# Reading the interface between a minibinder and a Bacillales acetyltransferase

A tyrosine on one of the target's strands offers a binder two kinds of grip: an aromatic ring to rest against, and a backbone edge open to hydrogen bonding. The target is a ribosomal protein N-acetylase, an acetyltransferase from Bacillales, and the binder is a 67-residue miniprotein with two helices and a C-terminal tail. Every structure and effect on binding described here comes from computation, not experiment.

Target sequence: MMITIEKLSIQDAASLFQFEVRNRAFFEKSVPSRGDAYYQYDHFLRGLQALLDEQAQGISFFGLIKNSQGDILGRINLVDIEKDEGIGHLGYRVGEDTAGKGVASQALKVFLEGHVPHLNVRMICAKTTPDNISSQKVLLKNGFEHYDMESETPDDFLHYRLCVV

Starting binder: MELTVEERRRLAYRREAEQQFPRFLREFEERRRRAGAASPRDTPEDLAEIRERAVNNALDSVQILPE

A model of the two together, with the target as the first chain:
């Protein structure tokens, strides 16, 4: 499957909302709900504007994973970009009809090769839960390495990192 | 005493959101200050919105690939 990653814009509002509504039950099997308010369009739009503001400030990149027809298959984000340290934090999700087809791994590869070099980061951090074996495999396949956090307050995540040059 | 997978995820996301809340509050106050608006601490709807942003940031920074 040919995919592209496109930076979120306001023109994506309706299609992204429909993607999130369509996949709500699927995602909520894996993570807590974003809440009922998120799934009301006017409220969704206010949240979307906040994401666009973060992109304009250079502290986040919110990517849409799209097929050749422009349909949204998923999302891939780099958030909390720390300009001084050059560290950003990876997140992604793929829709139910796309899950289990290698799209997340392909999207991560495309993201790392085509978008990350323009984001002024030297390291990408990612975290997932111990039970999310599929995401652990996606990260490892794309060159991420597990590491132990140096924090004195351990969390419930496995932590991964990738140095980008 | 054992948490379900969902409960462990919820706890992890709550902690992540709590860590992010002060940053989102500062950013929101700065934008409103530039616009001449009141502090969000005077408007409960604005505080709820900031807490929601922190939760959504936590959810935007993890990987969702169910088995």
């Amino acid at each position: 499957m040919m995919i592209t990653i496109e930076k979120l814009s306001i023109q994506d509002a309706a299609s992204l909302f429909q993607f999130e509504v369509r996949n709500r039950a699927f995602f909520e099997k894996s993570v807590p709900s974003r809440g009922d308010a998120y799934y009301q369009y006017d409220h969704f739009l206010r949240g979307l504007q906040a994401l666009l503001d973060e992109q304009a400030q250079g502290i986040s990149f919110f990517g849409l994973i799209k097929n050749s027809q422009g349909d949204i298959l998923g999302r891939i984000n780099l958030v909390d970009i720390e300009k001084d340290e050059g560290i950003g934090h990876l997140g992604y999700r793929v829709g139910e009809d796309t899950a289990g087809k290698g799209v997340a791994s392909q999207a991560l590869k495309v993201f790392l090769e085509g978008h990350v070099p323009h984001l002024n980061v030297r390291m990408i951090c990612a975290k997932t839960t111990p039970d999310n074996i599929s995401s652990q495999k996606v990260l490892l396949k794309n060159g991420f390495e597990h590491y132990d956090m140096e924090s004195e307050t351990p969390d419930d995540f496995l932590h991964y990192r990738l140095c980008v040059v | 005493m054992e948490l379900t997978v969902e409960e462990r995820r919820r706890l992890a996301y709550r902690r992540e959101a709590e860590q992010q809340f002060p940053r989102f509050l500062r950013e929101f106050e700065e934008r409103r200050r530039r616009a001449g608006a009141a502090s969000p601490r005077d408007t409960p709807e604005d505080l709820a919105e900031i807490r929601e942003r922190a939760v959504n940031n936590a959810l935007d920074s993890v990987q969702i690939l169910p088995e």

That tyrosine is the target's Tyr92, and the starting binder pairs with its backbone through Val62 and Ile64 of the tail. Binder helix 1 lies across target Ser30, Val31 and Pro32, and also reaches target Asp131 and Phe157. Helix 2 meets a more polar surface that includes target Arg34, His43, Glu54 and Asp80. Edits are always to the binder, and each mutant is built from, and compared with, the best design so far.

## The helices along the target's Lys29 to His43 stretch

Changing Glu6 to Ala in helix 1 leaves predicted binding about the same. The glutamate only grazes target Lys29 and Ser30, and alanine still grazes the lysine. An acid near a lysine need not form a salt bridge, and this one seems to contribute little. The starting design stays in place.

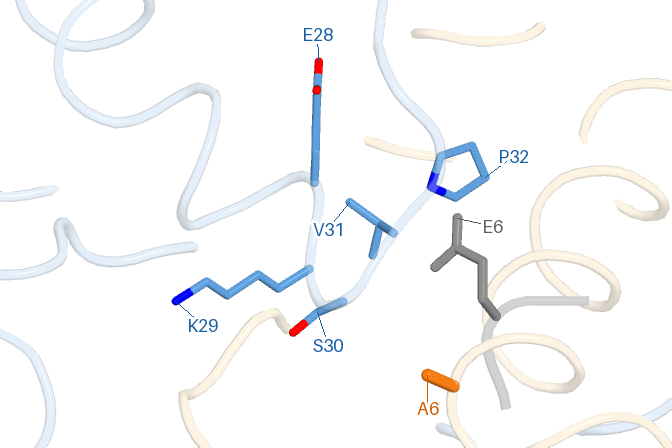
Glu6 to Ala, with the old side chain gray, the new one orange, and target residues including Lys29 and Ser30 blue. The close-ups each come from a single predicted structure, whose polar contacts are dashed; some don't hold up in repeat predictions, and the text doesn't count them.

In helix 2, Leu59 to Tyr makes no appreciable difference to predicted binding. Leucine rests against target Val31 and Arg34, and tyrosine keeps both while reaching target Arg93. There appears to be room for a ring but no reward for it, and leucine stays.

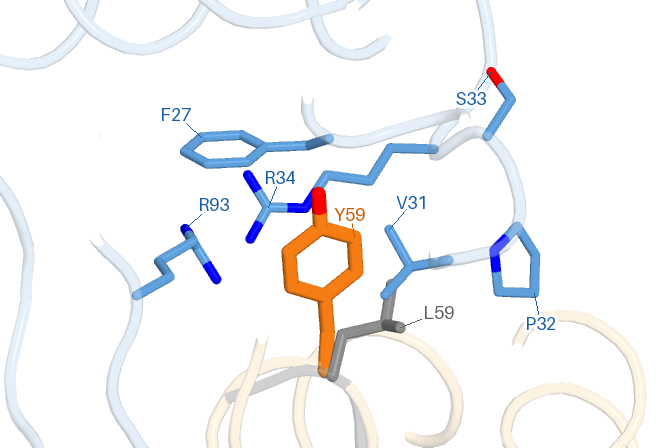
Leu59 to Tyr beside target Val31, Arg34 and Arg93.

The mutant Glu6 to Ser is predicted to be neutral for binding. Serine makes a hydrogen bond to the backbone of target Lys29, which glutamate only brushed, and binder Arg9 gains one to target Ser30. Such bonds often just replace bonds to water, which may explain the lack of benefit. The edit is not kept.

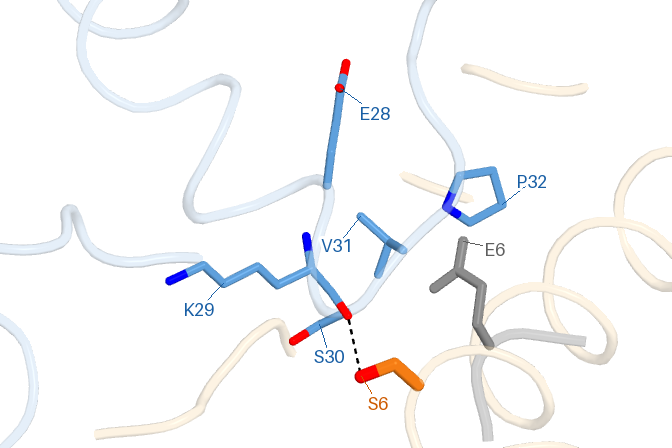
Glu6 to Ser near target Lys29 and Ser30.

One turn along helix 1, Arg10 to Met is predicted to boost binding. Arginine leans only on target Pro32, whereas methionine lies along target Lys29, Ser30, Val31 and Pro32. Binder Arg14 also settles against that proline, although Leu65 in the tail loses contacts. A flexible, uncharged side chain plausibly suits this partly nonpolar patch better than arginine does. Met10 is carried forward.

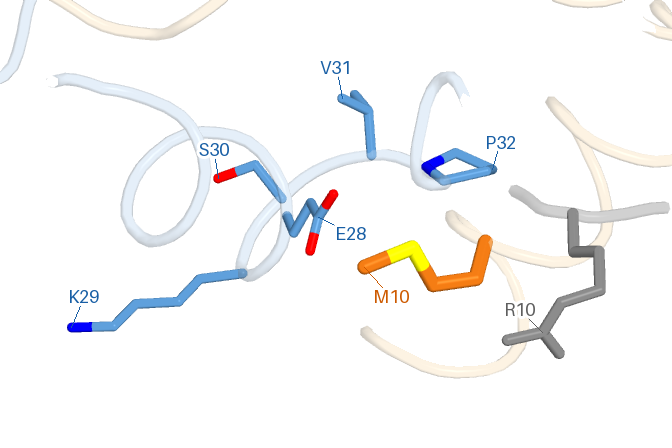
Arg10 to Met alongside target Lys29, Ser30, Val31 and Pro32.

Together, Glu52 to Tyr and Val55 to Gln in helix 2 leave computed binding essentially unchanged. Tyrosine gives up glutamate's hydrogen bond to target His43 but lies against both that histidine and target Tyr38, perhaps an even trade. Position 55 only skims target Ser33 with either side chain. Neither edit is retained.

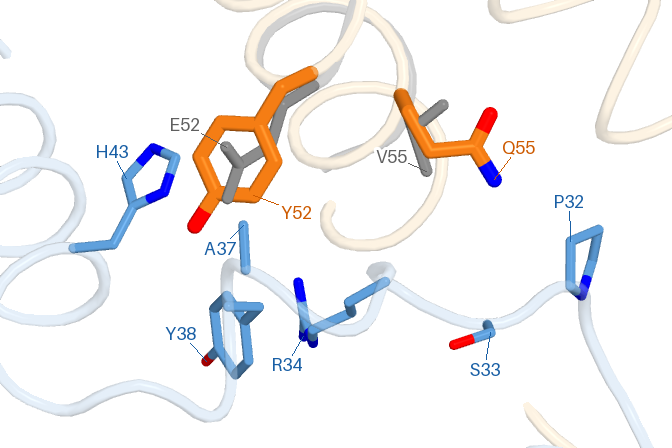
Glu52 to Tyr and Val55 to Gln, with target Ser33, Tyr38 and His43.

## The target's Phe157 patch and Tyr92 strand

Pairing Tyr13 to Ser in helix 1 with Glu67 to Val at the tail's tip is predicted to diminish binding. The tyrosine spans target Val31, Pro32, Thr129 and Phe157, while serine holds no lasting contact. Valine loses glutamate's backbone hydrogen bond to target Ala104 and its contact with target Val138. The binder also shifts, loosening the start of helix 1. Losing the bridging ring is a plausible cause, but the edits cannot be separated, and both are dropped.

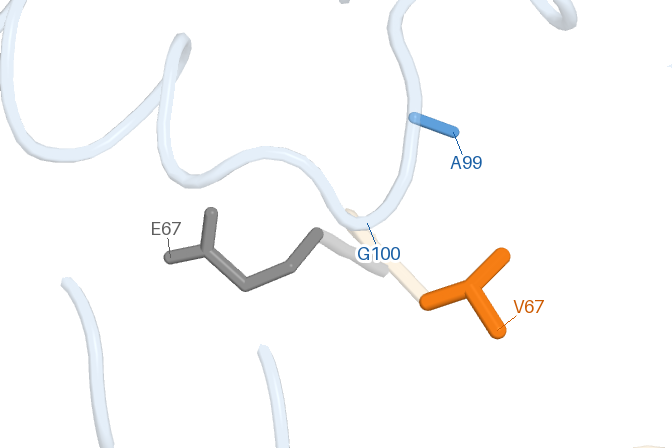
Glu67 to Val near target Ala99 and Gly100, with the old binder laid onto the new pose.

With Ala12 to Phe in helix 1 and Ser61 to Ala in helix 2, predicted binding holds steady. Phenylalanine extends beyond target Phe157 to target Lys127 and Asp155. Binder Ala61 makes a backbone hydrogen bond to that lysine, where serine only brushed the nearby strands. However, the binder moves, and its Val5 and Arg9 lose contacts with target Asp131 and Ser30, respectively. Gains and losses may cancel, and neither edit is kept.

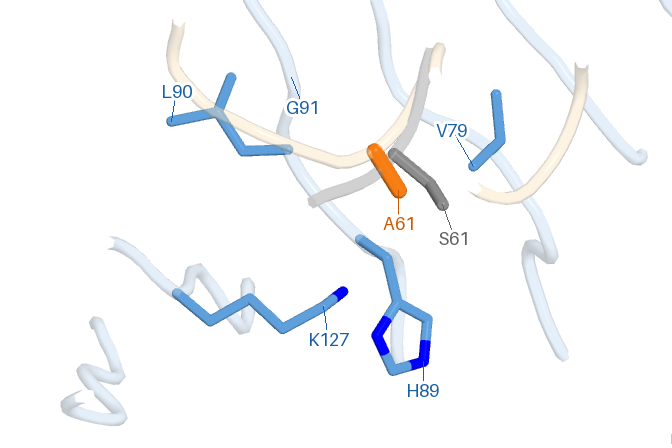
Ser61 to Ala among target Val79, His89 and Lys127.

In the tail, Ile64 to Leu has little effect on predicted binding. In the best design so far, isoleucine sits against target Tyr92, Ser135 and Leu139. Leucine instead meets target Val31 and Arg93 and pairs with the backbone of target Tyr92, as isoleucine did in the starting design. The tail seems to have alternative placements of similar merit, and Ile64 remains.

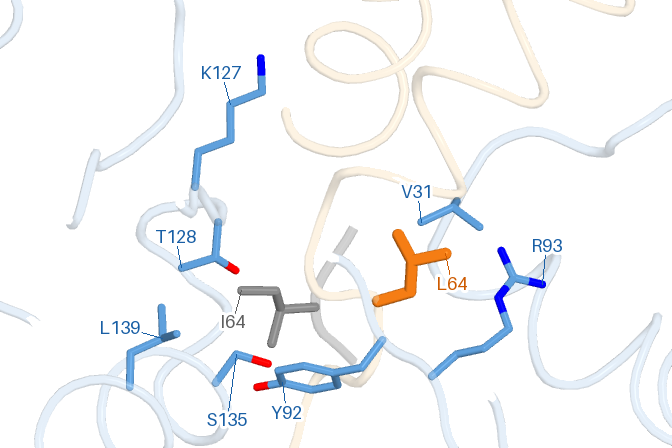
Ile64 to Leu with target Val31, Tyr92, Arg93, Ser135 and Leu139.

Nearby, Val62 to Thr is predicted to boost binding. Valine touches target Lys127, and threonine keeps that contact, adds target Phe157 and pairs backbone to backbone with target Tyr92. Threonine has valine's branched shape with a hydroxyl in place of a methyl, which may suit these partly polar surroundings. Valine made the same backbone bond in the starting design, so any help with pairing is probably indirect. Thr62 joins Met10 in the best design so far.

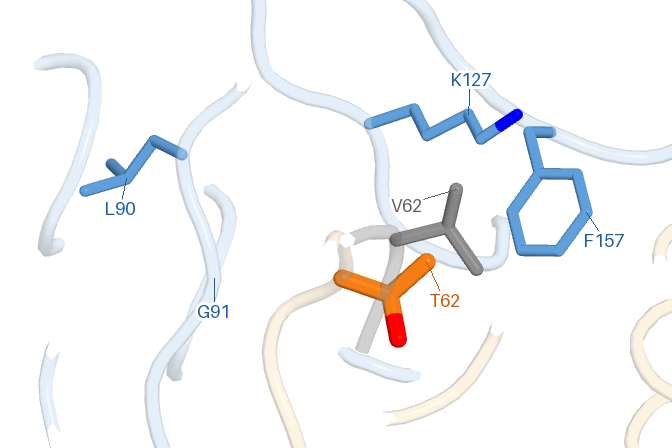
Val62 to Thr beside target Gly91, Lys127 and Phe157.

## The end of helix 2 and the neighboring loops

Replacing Asp60 with Tyr is predicted to diminish binding. Aspartate forms a salt bridge with target Arg34. Tyrosine trades this for contact with target Leu51 and Phe62, while the backbone hydrogen bond to target Asn77 survives. The new nonpolar contact apparently cannot repay the lost charge pair, so Asp60 stays.

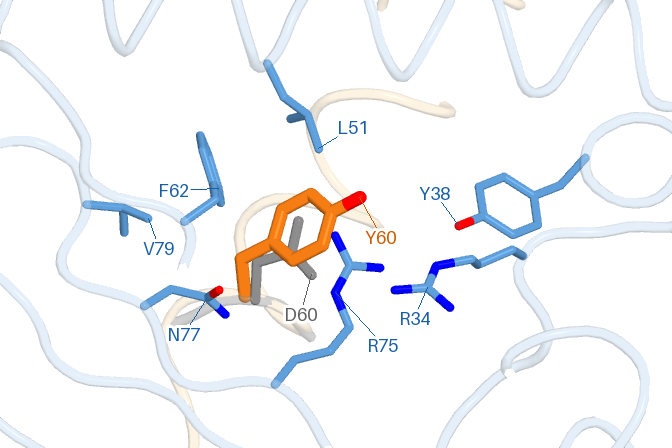
Asp60 to Tyr among target Arg34, Leu51, Phe62 and Asn77.

Next door, the edit Leu59 to Met is expected to diminish binding. Methionine keeps target Val31 but touches target Pro32 in place of Arg34. Leucine and the tolerated tyrosine are both less flexible than methionine and may fill this spot more firmly, though the contacts alone do not settle the cause. Leucine is retained.

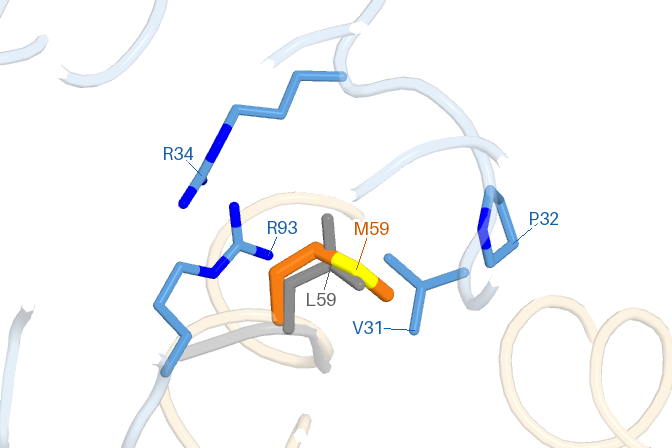
Leu59 to Met near target Val31, Pro32 and Arg34.

Predicted binding hardly moves with Leu65 to Trp in the tail. Leucine touches target Asn132, and the larger ring also covers target Ser30 and Asp131. These partners are polar, so covering them probably offers little hydrophobic benefit. The edit is set aside.

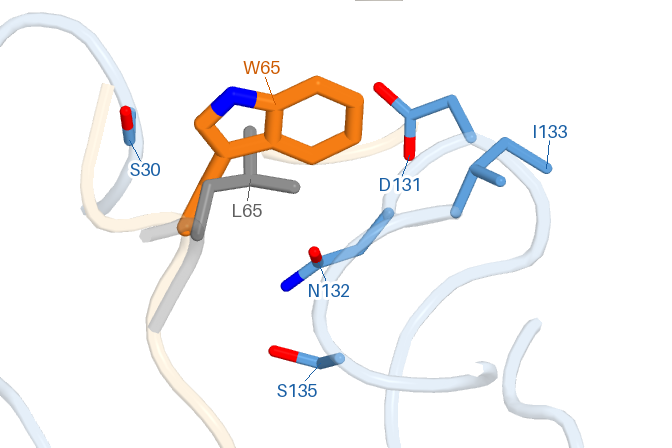
Leu65 to Trp beside target Ser30, Asp131 and Asn132.

The mutant combining Asp42 to Ala, in the loop between the helices, with Ala58 to Val in helix 2 is predicted to boost binding. Neither position holds a lasting contact with the target before or after. Elsewhere, binder Tyr13 gains contact with target Thr129 and binder Glu16 with target Lys127, while binder Leu59 parts from target Arg34. The contacts do not explain the gain, which might arise within the binder's own fold. Both edits are carried forward, and neither can be credited alone.

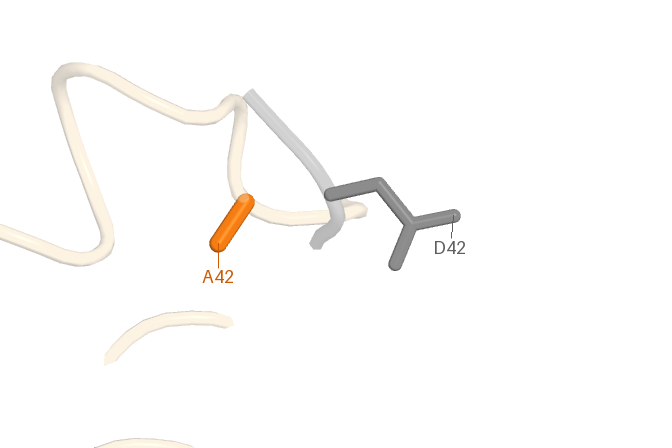
Asp42 to Ala, with the old binder laid onto the new pose and no target residue close enough to draw.

Met10 to Gln in helix 1, made together with Gln63 to Phe in the tail, leaves modelled binding about level. Glutamine at position 10 keeps target Pro32 but lets go of target Ser30 and Val31. Phenylalanine loses Gln63's hydrogen bond to the backbone of target Leu90, yet nestles among target Leu90, Tyr92, Leu108, Val138 and Leu139. A better-filled pocket may offset a loss on helix 1, but no mutant isolates either edit. Met10 and Gln63 remain.

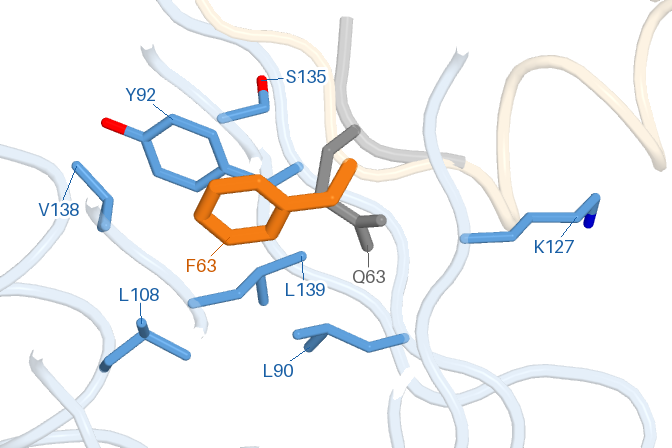
Gln63 to Phe among target Leu90, Tyr92, Leu108, Val138 and Leu139.

At the end of helix 2, Ser61 to His is predicted to diminish binding. Serine only skims the target's strands, whereas histidine presses against target Val79 and His89. Since alanine was tolerated here in a paired edit, the likely difficulty is fitting a bulky polar ring just where the tail approaches the target. Serine is kept.

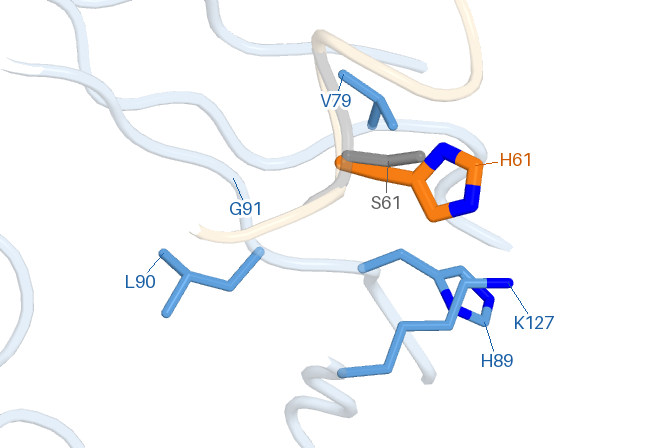
Ser61 to His next to target Val79, His89 and Lys127.

## The charged residues of helix 1, and the tail beside target Val31

Making Arg14 to Tyr and Glu16 to Ala together has no clear effect on predicted binding. Tyrosine rests on target Pro32 just as arginine does. Alanine keeps contact with target Phe157 and loses the salt bridge to target Lys127, but it also removes a negative charge close to target Asp155. The lost attraction and the relieved repulsion may balance. Neither edit is adopted.

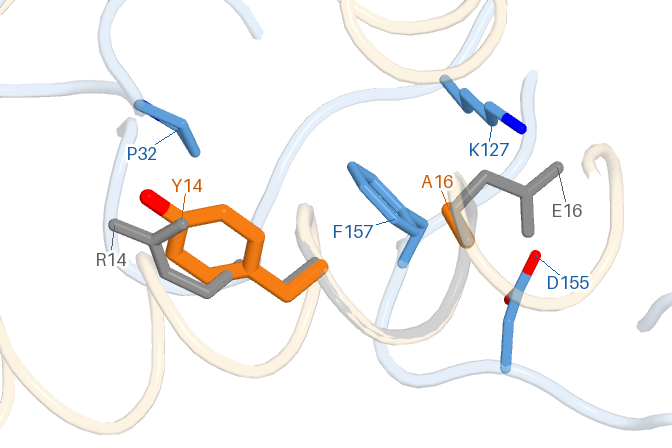
Arg14 to Tyr and Glu16 to Ala, with target Pro32, Lys127, Asp155 and Phe157.

Arg9 to His in helix 1, combined with Val55 to Asn in helix 2, is predicted to diminish binding. Arginine forms a hydrogen bond to the backbone of target Ser30 and a salt bridge with target Asp131, while the shorter histidine reaches only target Thr129, making a hydrogen bond there. Asparagine loses valine's faint touch on target Ser33. Position 9 is the likelier cause, though this pair cannot prove it, and both edits are discarded.

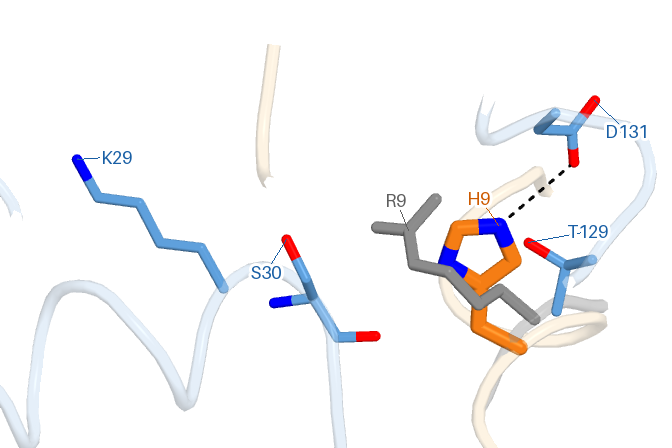
Arg9 to His near target Ser30, Thr129 and Asp131.

On its own, Arg9 to Leu is predicted to diminish binding greatly. Leucine still touches target Thr129 but can supply neither the hydrogen bond to target Ser30 nor the salt bridge to target Asp131. Binder Arg8 takes up that aspartate without rescuing the result. This suggests that a nearby positive charge is not enough, and that Arg9 matters by linking two parts of the target. Arginine stays.

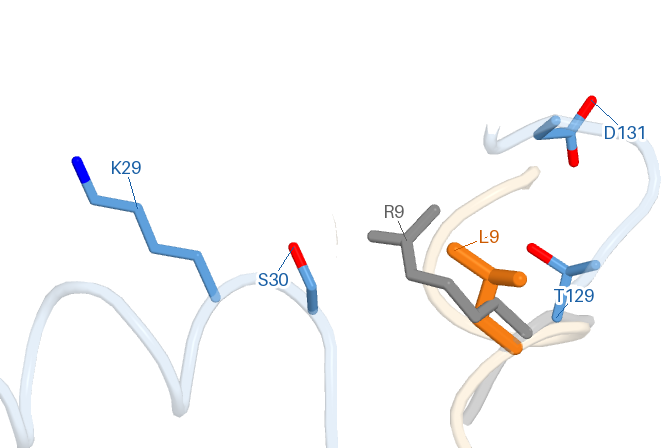
Arg9 to Leu with target Lys29, Ser30, Thr129 and Asp131.

Back in the tail, Ile64 to Val leaves predicted binding much as it was. Both residues lie against target Val31 and Arg93 and pair with the backbone of target Tyr92. With leucine also tolerated, the exact shape of this aliphatic side chain seems to matter little. Isoleucine is retained.

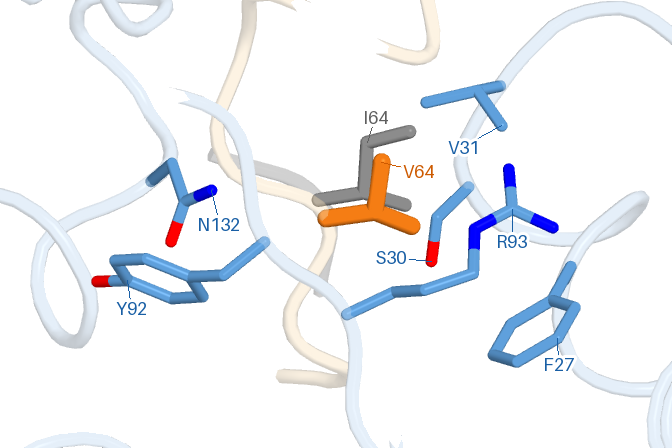
Ile64 to Val beside target Val31, Tyr92 and Arg93.

## The whole interface

The best design overall carries Arg10 to Met, Asp42 to Ala, Ala58 to Val and Val62 to Thr. Together these edits are predicted to boost binding greatly over the start, and the interface is modelled with confidence.

Final binder: MELTVEERRMLAYRREAEQQFPRFLREFEERRRRAGAASPRATPEDLAEIRERAVNNVLDSTQILPE

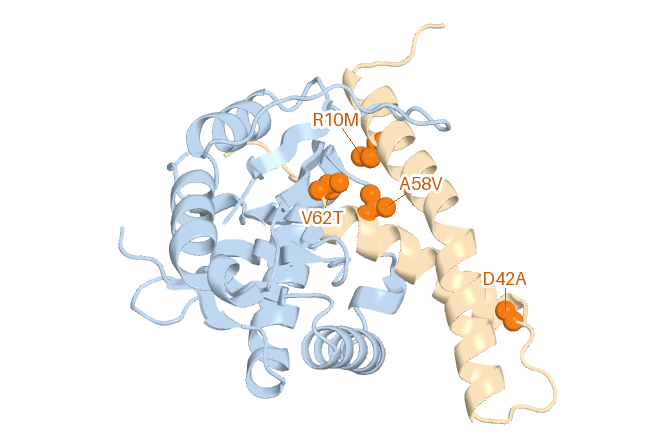
The whole final complex, with the target pale blue, the binder pale orange, and side chains that differ from the start as orange spheres.

On helix 1, the predictions favor arginine at position 9, linking target Ser30 and Asp131, and methionine over arginine at position 10, along target Val31 and Pro32. A tyrosine at 13 that reaches across to target Phe157 also looks valuable, though that evidence comes from a paired edit.

On helix 2, they favor leucine or tyrosine at 59, aspartate at 60 facing target Arg34, and a small residue at 61. Val58 is favored jointly with Ala42 in the preceding loop, although neither steadily touches the target. In the tail, threonine at 62 and an aliphatic residue at 64 accompany backbone pairing with target Tyr92, while glutamine at 63 bonds to the target's backbone and might be replaceable by phenylalanine.

The predictions argue against removing the charged side chains at 9 and 60, and against methionine at 59 or histidine at 61. They also give little reason to add large rings merely to touch more of the target, since the mutants that place them at 12, 14, 52, 59 and 65 show no computed gain in binding.